# Reading a Minibinder's Interface with a Polysaccharide Deacetylase

A tryptophan sits among phenylalanines on a short helix near the N-terminus of our target, a polysaccharide deacetylase from Bacteroidota. Facing it is a three-helix minibinder of 70 residues. Every structure and outcome here is computed rather than measured.

The target: MFLHNSPFWLRAFFPGFTWRIKTDEKKLFITFDDGPIPDITEFVLDTLRDFNAKATFFCIGDNVRKHPDIFSKVLAAGHTIGNHTFNHLNGWKTDDQEYLSNIQKCDEQLALSTVLFRPPYGRIRKTQSKVVLQNRKIIMWDVLTADFSQELTPDTVLQKSIQYSRNGSIVLFHDSIKAARNMQFTLPRYLEHYAEKGFTFEALPMKWNGI

The starting binder, our first lead: DLHGLYVEKDEVVSKVMAALEGDPERLEATKARWQAANMKYYEESDTFEEFMAYFRKQLEKVKAELKALQ

Computed backbone of the complex, before any changes:
């Protein structure tokens, strides 16, 4: 069972993290973790193009190393890149120096400057986040699609994702093998639903009025 | 697991907020009190185990608050 939204009481445990972009405008900030992956990430790119949408991709450094051609397609399509560590490390189970070094290794693989970081599993210790926040933004989510779930149906993933989305939501999808079935069903239907309601889909800004 | 505890807390918090819906001043004061408590915890703890211990205590307090409103 998943908490599909990030309520105020949860956000209060993590001061300085970004969960949502505060706005009165009909804007959604779609994000993808764990790519790039052949076919799956390319499906996402095609779908986003069909809706004139931009998104933010939190890439695993090792996947960029393995699939530099797919990573180049993400950049050429005009999307924003975030750091997701080189090896998808769990910060609760990783020594602080190893964790911070892995973040840096991911930046080196990306070969671009990004301030956007999302901890894998949403798991980071305070001793790690104090260092990361010195020169980065830690991006969480307002809406968890749970597209990686092997127990939820694609219809449930879609309905929960629509139910909890609102102006300025940061929405977490995954362009991963595990999430592909649910994500590939949900993403085009989600975009259609909100496009019909006059929403735009934007990459995360570098400056924001976030909470 | 952690997600299950998050779902449980959100259910209880939502019921408290619904019970206070007709009293906006008290609703906002209650939310502010919860937020301040969580901020103080964040400032004073460093480990996941400390987080979990605190989280369970706060969950029981919010459950008691709900019972008092019912």
């Amino acid at each position: 069972m998943f908490l599909h939204n990030s309520p105020f009481w949860l956000r209060a445990f993590f001061p300085g993290f970004t969960w949502r972009i505060k706005t009165d405008e009909k804007k959604l900030f779609i994000t993808f973790d764990d790519g790039p992956i052949p076919d799956i990430t390319e499906f996402v790119l095609d779908t986003l193009r069909d809706f004139n949408a931009k998104a933010t991709f939190f890439c695993i450094g090792d996947n960029v190393r393995k699939h530099p051609d797919i990573f180049s397609k993400v950049l050429a399509a005009g999307h924003t890149i975030g750091n997701h560590t080189f090896n998808h490390l769990n910060g609760w189970k990783t020594d602080d120096q190893e964790y911070l070094s892995n973040i840096q290794k991911c930046d080196e693989q990306l070969a671009l400057s990004t301030v956007l970081f999302r901890p894998p599993y949403g798991r980071i210790r305070k001793t790690q986040s104090k260092v990361v926040l010195q020169n980065r933004k830690i991006i969480m989510w307002d809406v968890l699609t749970a597209d990686f779930s092997q127990e939820l149906t694609p219809d449930t993933v879609l309905q929960k994702s629509i139910q909890y989305s609102r102006n300025g939501s940061i929405v977490l999808f995954h362009d991963s093998i595990k999430a592909a079935r649910n994500m590939q069903f949900t993403l085009p239907r989600y975009l259609e639903h909100y496009a019909e309601k006059g929403f735009t889909f934007e990459a995360l800004p570098m400056k924001w009025n976030g909470i | 697991d952690l997600h299950g505890l998050y779902v449980e807390k959100d259910e209880v918090v939502s019921k408290v907020m619904a019970a206070l819906e007709g009293d906006p001043e008290r609703l906002e004061a209650t939310k502010a009190r919860w937020q301040a408590a969580n901020m103080k915890y964040y400032e004073e703890s460093d480990t996941f185990e400390e987080f979990m211990a605190y989280f369970r205590k706060q969950l029981e307090k919010v459950k008691a608050e709900l019972k008092a409103l019912q």

## 1. Phe48→Glu

What is the verdict on Phe48→Glu? Beneficial, by prediction. Both side chains, on the binder's third helix, rest against target Trp92. Elsewhere, binder Tyr42 gains a hydrogen bond to target Ser129, while binder Asp46 meets target Arg125 and hydrogen-bonds to the Lys126 backbone. An acid may suit this basic neighborhood. This mutant becomes the current lead.

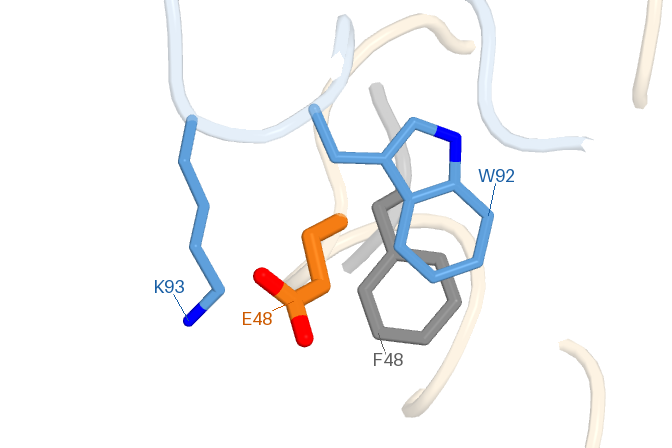
Phe48→Glu, with the old side chain gray, the new one orange, and target Trp92 and Lys93 blue. Throughout, dashed lines are the polar contacts of just the one model drawn; only those that persist from model to model count as bonds in the text.

## 2. Asp10→Leu, Met39→Gln, Glu43→Ile

Do Asp10→Leu, Met39→Gln and Glu43→Ile make a better binder than the current lead? No, a far poorer one is predicted, and it cannot be placed reliably. In the lead, Asp10 hydrogen-bonds to target Trp9, Met39 touches target Ala12 and Pro15, and Glu43's backbone bonds to target Lys126. Leucine's side chain cannot hydrogen-bond, which may matter, but no swap is isolated.

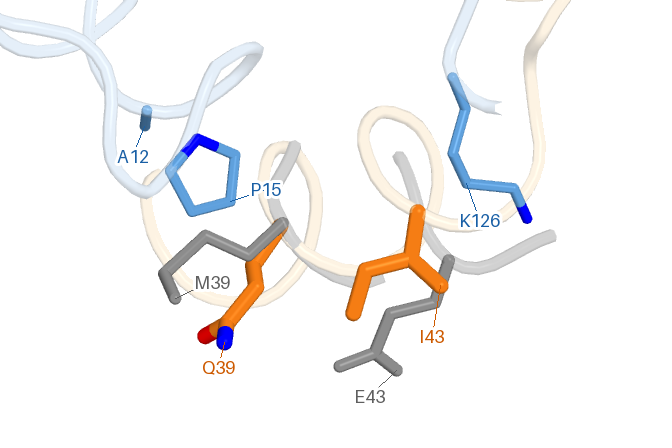
Met39→Gln and Glu43→Ile, overlaid on the earlier pose, with target Ala12, Pro15 and Lys126.

## 3. His3→Asp

Does His3→Asp tend to improve or spoil binding? It seems to do neither in the prediction. Either residue on the binder's first helix lies against target Phe2, so the ring appears dispensable. The lead stays.

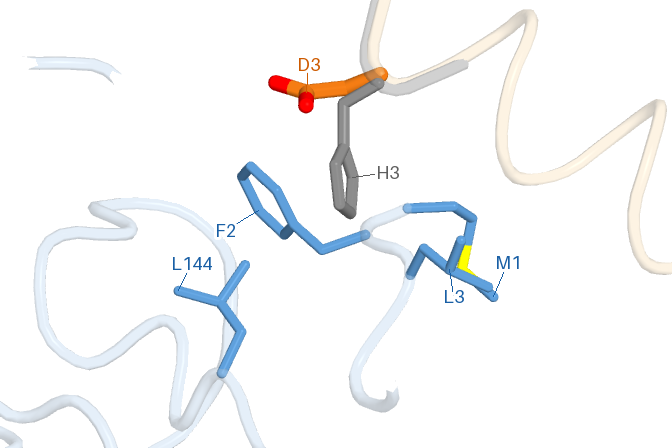
His3→Asp beside target Met1, Phe2, Leu3 and Leu144.

## 4. Phe55→Leu

How should we judge Phe55→Leu? Beneficial, as computed. On the third helix, phenylalanine touches target Trp9 and Phe13, whereas leucine reaches only Phe13. Binder Asp10 picks up target Pro7, while contacts with target Pro15 and Thr127 disappear. Perhaps the smaller hydrophobe lets the helices settle, though the contacts hardly explain the gain. We carry it forward.

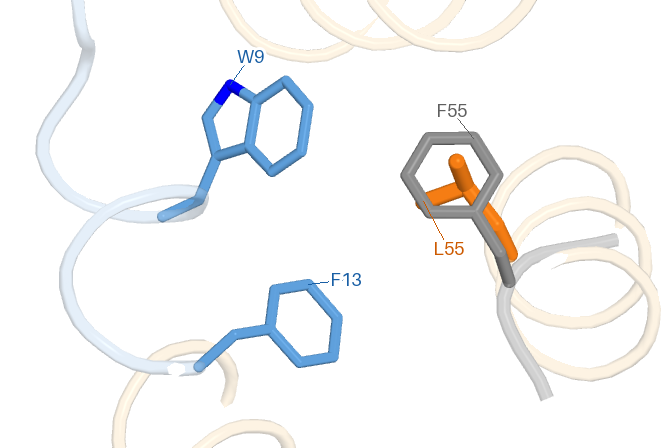
Phe55→Leu beside target Trp9 and Phe13.

## 5. Lys9→Ala

Is the Lys9→Ala mutant a better binder? No, it is predicted to be on par with the lead, which we keep. Alanine still touches target Trp9, suggesting that lysine's length and charge add little here. Some contacts with target Arg125 and Lys126 lapse at no evident cost.

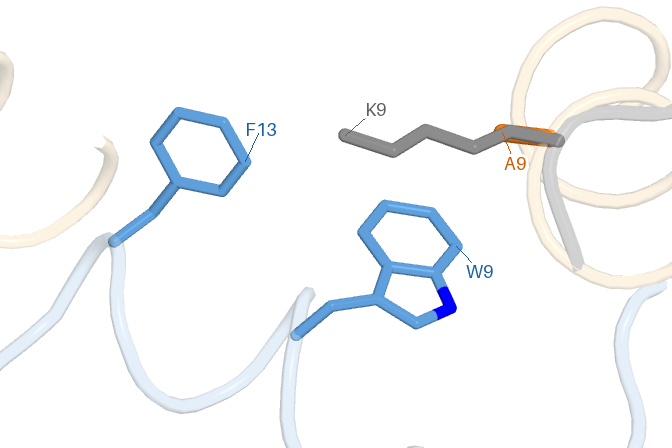
Lys9→Ala beside target Trp9 and Phe13.

## 6. His3→Trp

Would His3→Trp help or harm? Neither, the prediction suggests. The larger ring keeps histidine's contact with target Phe2 and adds Leu3 and Leu144. Touching more surface is not automatically an advantage, and the lead is unchanged.

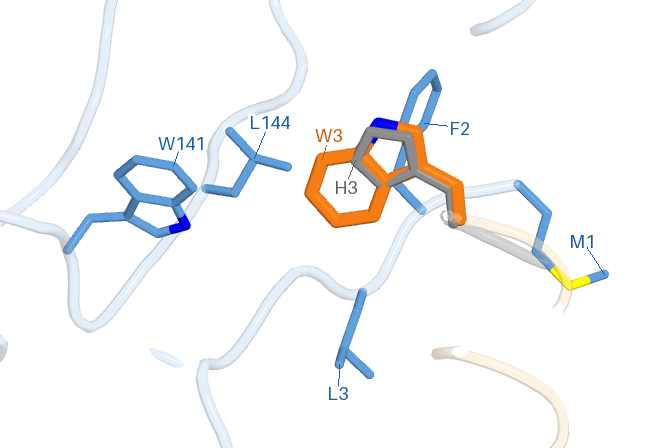
His3→Trp beside target Phe2, Leu3, Trp141 and Leu144.

## 7. Asn38→Tyr, Asp46→Tyr, Phe51→Val

Your verdict on Asn38→Tyr, Asp46→Tyr and Phe51→Val? Severely detrimental by computation, with no dependable arrangement of the complex. In the lead, Asn38 and Asp46 hydrogen-bond to the target backbone at Trp9 and Lys126 respectively, and Phe51 touches target Phe13 and Trp92. Tyrosines may crowd the polar sites and valine may leave a hollow, but we cannot separate these effects.

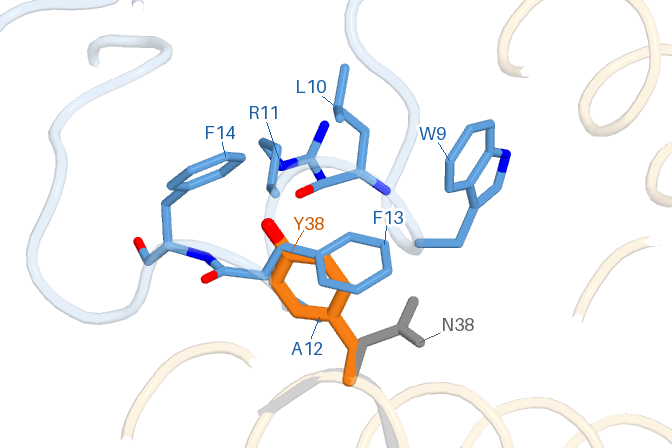
Asn38→Tyr, overlaid on the earlier pose, with target Trp9 through Phe14.

## 8. Tyr41→Ile

Does the Tyr41→Ile version beat the current lead? No, its predicted binding is far poorer. Both residues, on the second helix, contact target Phe13, but the binder loses contacts elsewhere with target Pro7, Arg125 and Lys126. Trading a flat ring for a branched chain may shift how this binder sits.

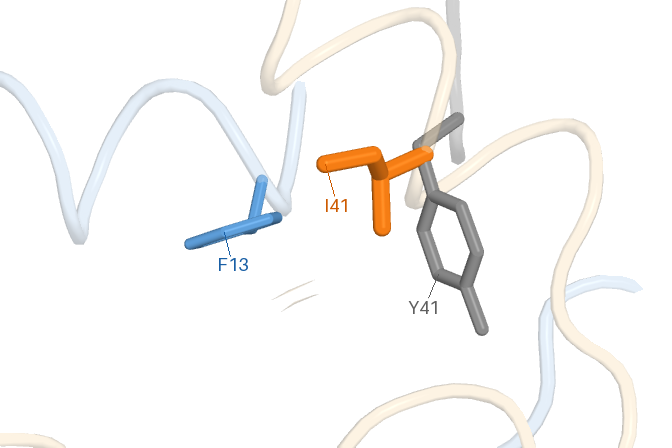
Tyr41→Ile beside target Phe13.

## 9. His3→Asp, Met39→Ala, Tyr41→Ile

Do His3→Asp, Met39→Ala and Tyr41→Ile together improve or spoil binding? They are predicted to improve it, and all three enter the lead. Asp3 keeps target Phe2 and adds a salt bridge to Arg123. Where methionine leaned on target Ala12, Ala39 makes a backbone-to-backbone hydrogen bond, and Ile41 retains target Phe13. Binder Tyr42 leaves target Pro15 and gains Phe17 and Trp92.

Recall that Asp3 alone is neutral and Ile41 alone very damaging. Alanine may permit a closer fit that suits both, but it is never tested alone, so the credit belongs to the combination.

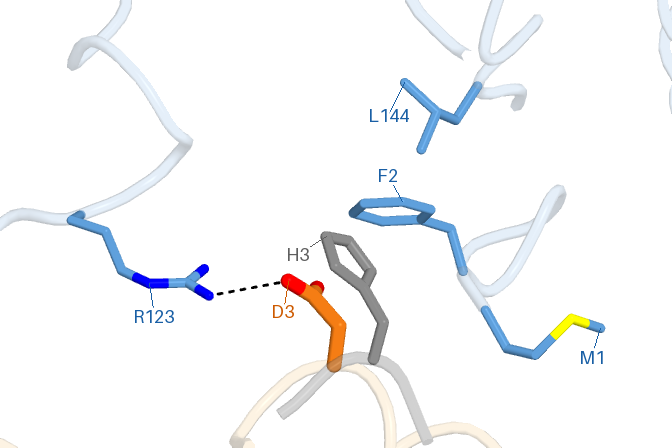
His3→Asp beside target Met1, Phe2, Arg123 and Leu144.

## 10. Leu2→Phe, Tyr42→Trp

What of Leu2→Phe with Tyr42→Trp? Strongly detrimental, as modelled. Binder position 2 moves from target Arg123 to Trp92. Trp42 still meets target Phe13, Phe14 and Phe17, but lacks tyrosine's hydrogen bonds to target Ser129 and the backbone of Ile124, Arg125 and Lys126. Losing that network is a plausible cause, although Phe2 on the binder may contribute.

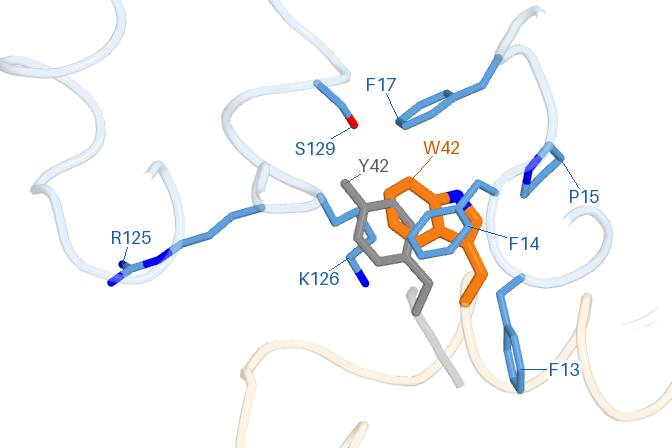
Tyr42→Trp among target Phe13, Phe14, Phe17, Lys126 and Ser129.

## 11. Trp34→Glu

Is Trp34→Glu an advance on the current lead? No, it is expected to bind far more poorly. Tryptophan on the second helix lies against target Phe8, which glutamate scarcely reaches. A small charged group is presumably poor cover for that ring, and binder Ala39 also loses its bond to target Ala12.

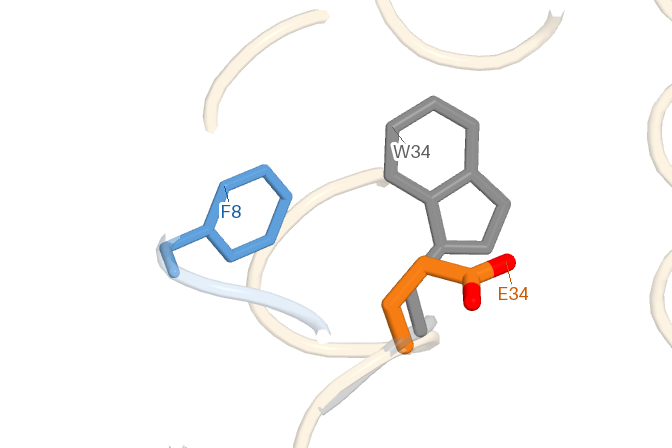
Trp34→Glu beside target Phe8.

## 12. Lys9→Ala, Gln35→Ser

Does pairing Lys9→Ala with Gln35→Ser help or hurt? It helps predicted binding, and we keep both. Alanine preserves the contact with target Trp9, while serine only grazes target Phe8 and Ala12, where glutamine rested. Alanine's earlier neutrality hints at serine, but that comparison uses another lead. The contacts leave this gain unexplained.

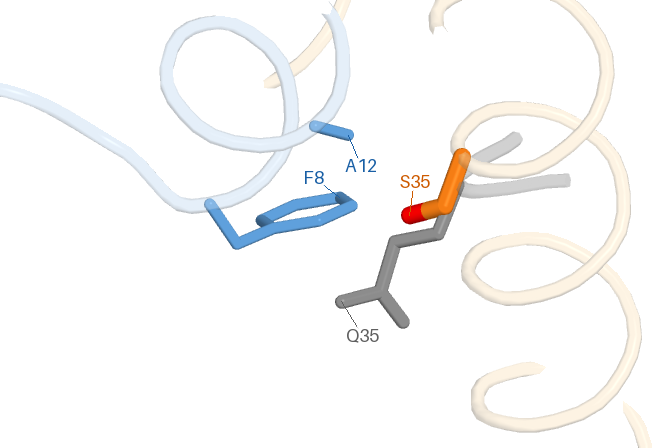
Gln35→Ser beside target Phe8 and Ala12.

## 13. Val7→Leu, Val13→Ser, Phe51→Leu

And the verdict on Val7→Leu, Val13→Ser and Phe51→Leu? Highly detrimental in the prediction, which leaves the binder's position uncertain. In the lead, Val7 meets the target's first three residues, Val13 meets target Phe8 and Trp9, and Phe51 meets target Phe13 and Trp92. Altering these hydrophobic patches together may be too much, though no single culprit emerges.

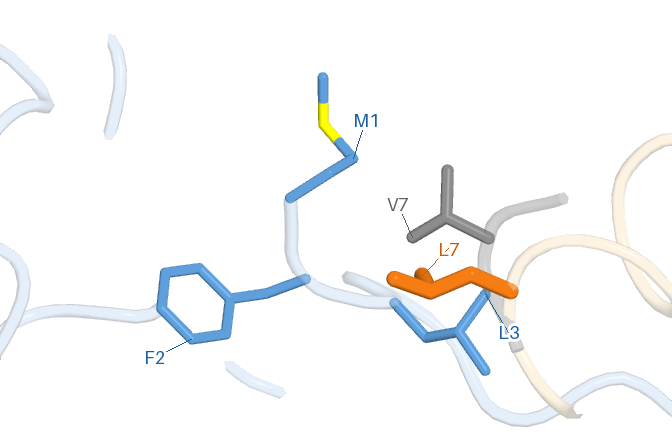
Val7→Leu beside target Met1, Phe2 and Leu3.

## 14. Lys31→Leu

Is the Lys31→Leu mutant the better binder? No, it is computed to be poorer. Both side chains contact target Phe8, so the contacts offer no clear reason. An aromatic neighbor does not guarantee that a greasier residue helps.

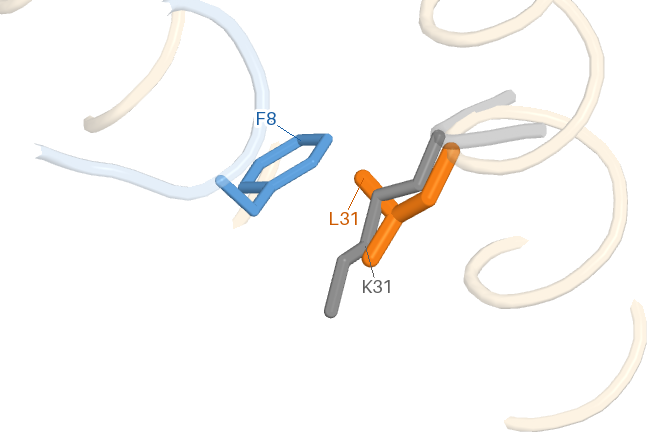
Lys31→Leu beside target Phe8.

## 15. Val13→Met, Ser35→Val

Do Val13→Met and Ser35→Val improve or spoil matters? Seemingly neither, by prediction, so the lead stands. Met13 keeps target Trp9 but loses Phe8, while Val35 meets target Phe8 and Ala12 more fully than serine. These shifts may offset each other. Binder Asp10 also loses its hydrogen bond to target Trp9.

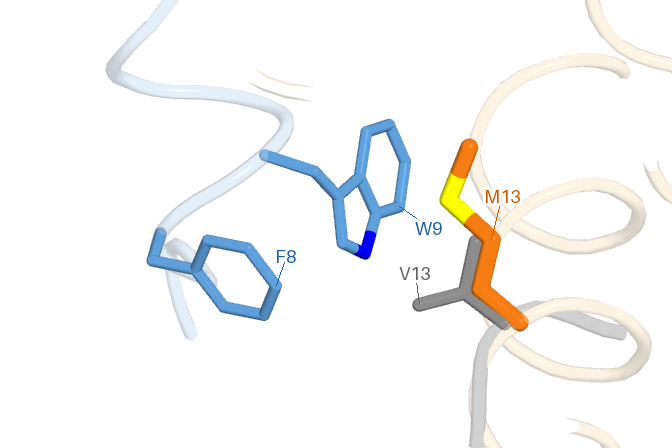
Val13→Met beside target Phe8 and Trp9.

## 16. Val13→Ala, Glu43→Gln

How would you rate Val13→Ala with Glu43→Gln? Neutral, as computed, and neither is kept. Alanine gives up target Phe8 and only brushes Trp9, glutamine forfeits the salt bridge to target Lys126, and binder Asp10's hydrogen bond goes again. The contacts do not explain this tolerance.

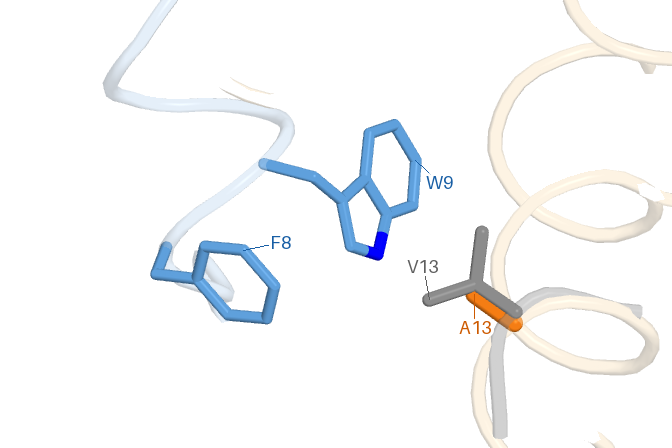
Val13→Ala beside target Phe8 and Trp9.

## What does this target want?

The best design overall is mutant 12, carrying His3→Asp, Lys9→Ala, Gln35→Ser, Met39→Ala, Tyr41→Ile, Phe48→Glu and Phe55→Leu. It is predicted to bind far better than the start, with a confidently modelled interface.

Its sequence: DLDGLYVEADEVVSKVMAALEGDPERLEATKARWSAANAKIYEESDTEEEFMAYLRKQLEKVKAELKALQ

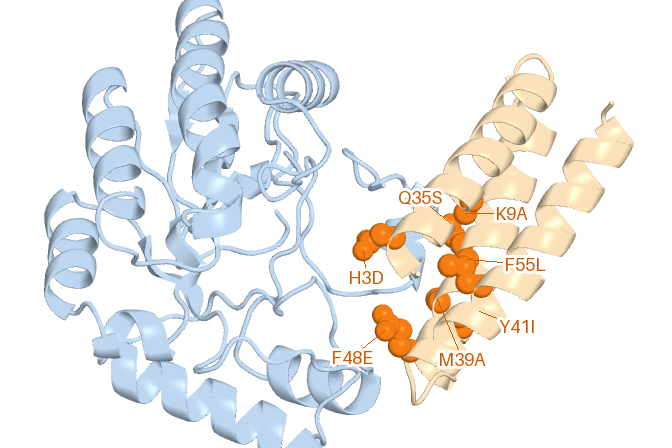
The whole final complex, with the target pale blue, the binder pale orange, and side chains that differ from the start as orange spheres.

The predictions favor hydrophobic cover for the target's aromatic helix: binder Trp34 against Phe8, binder Tyr6 against Trp9, and binder Ile41, Phe51 and Leu55 around Phe13. They also favor well-placed polar groups. Binder Tyr42 combines ring contacts with hydrogen bonds, Asn38 bonds to the target backbone, and the acids Asp3 and Glu48 both pair with target Arg123.

Smaller side chains are favored at binder position 55 and, in combination, at 9, 35 and 39, while positions 3 and 13 tolerate some variety. The predictions argue against glutamate at 34, leucine at 31, and isoleucine at 41 without its companion swaps. They also suggest caution in replacing binder Val7, Asp10, Asn38, Tyr42, Asp46 or Phe51, although that evidence comes only from mutants with several swaps at once.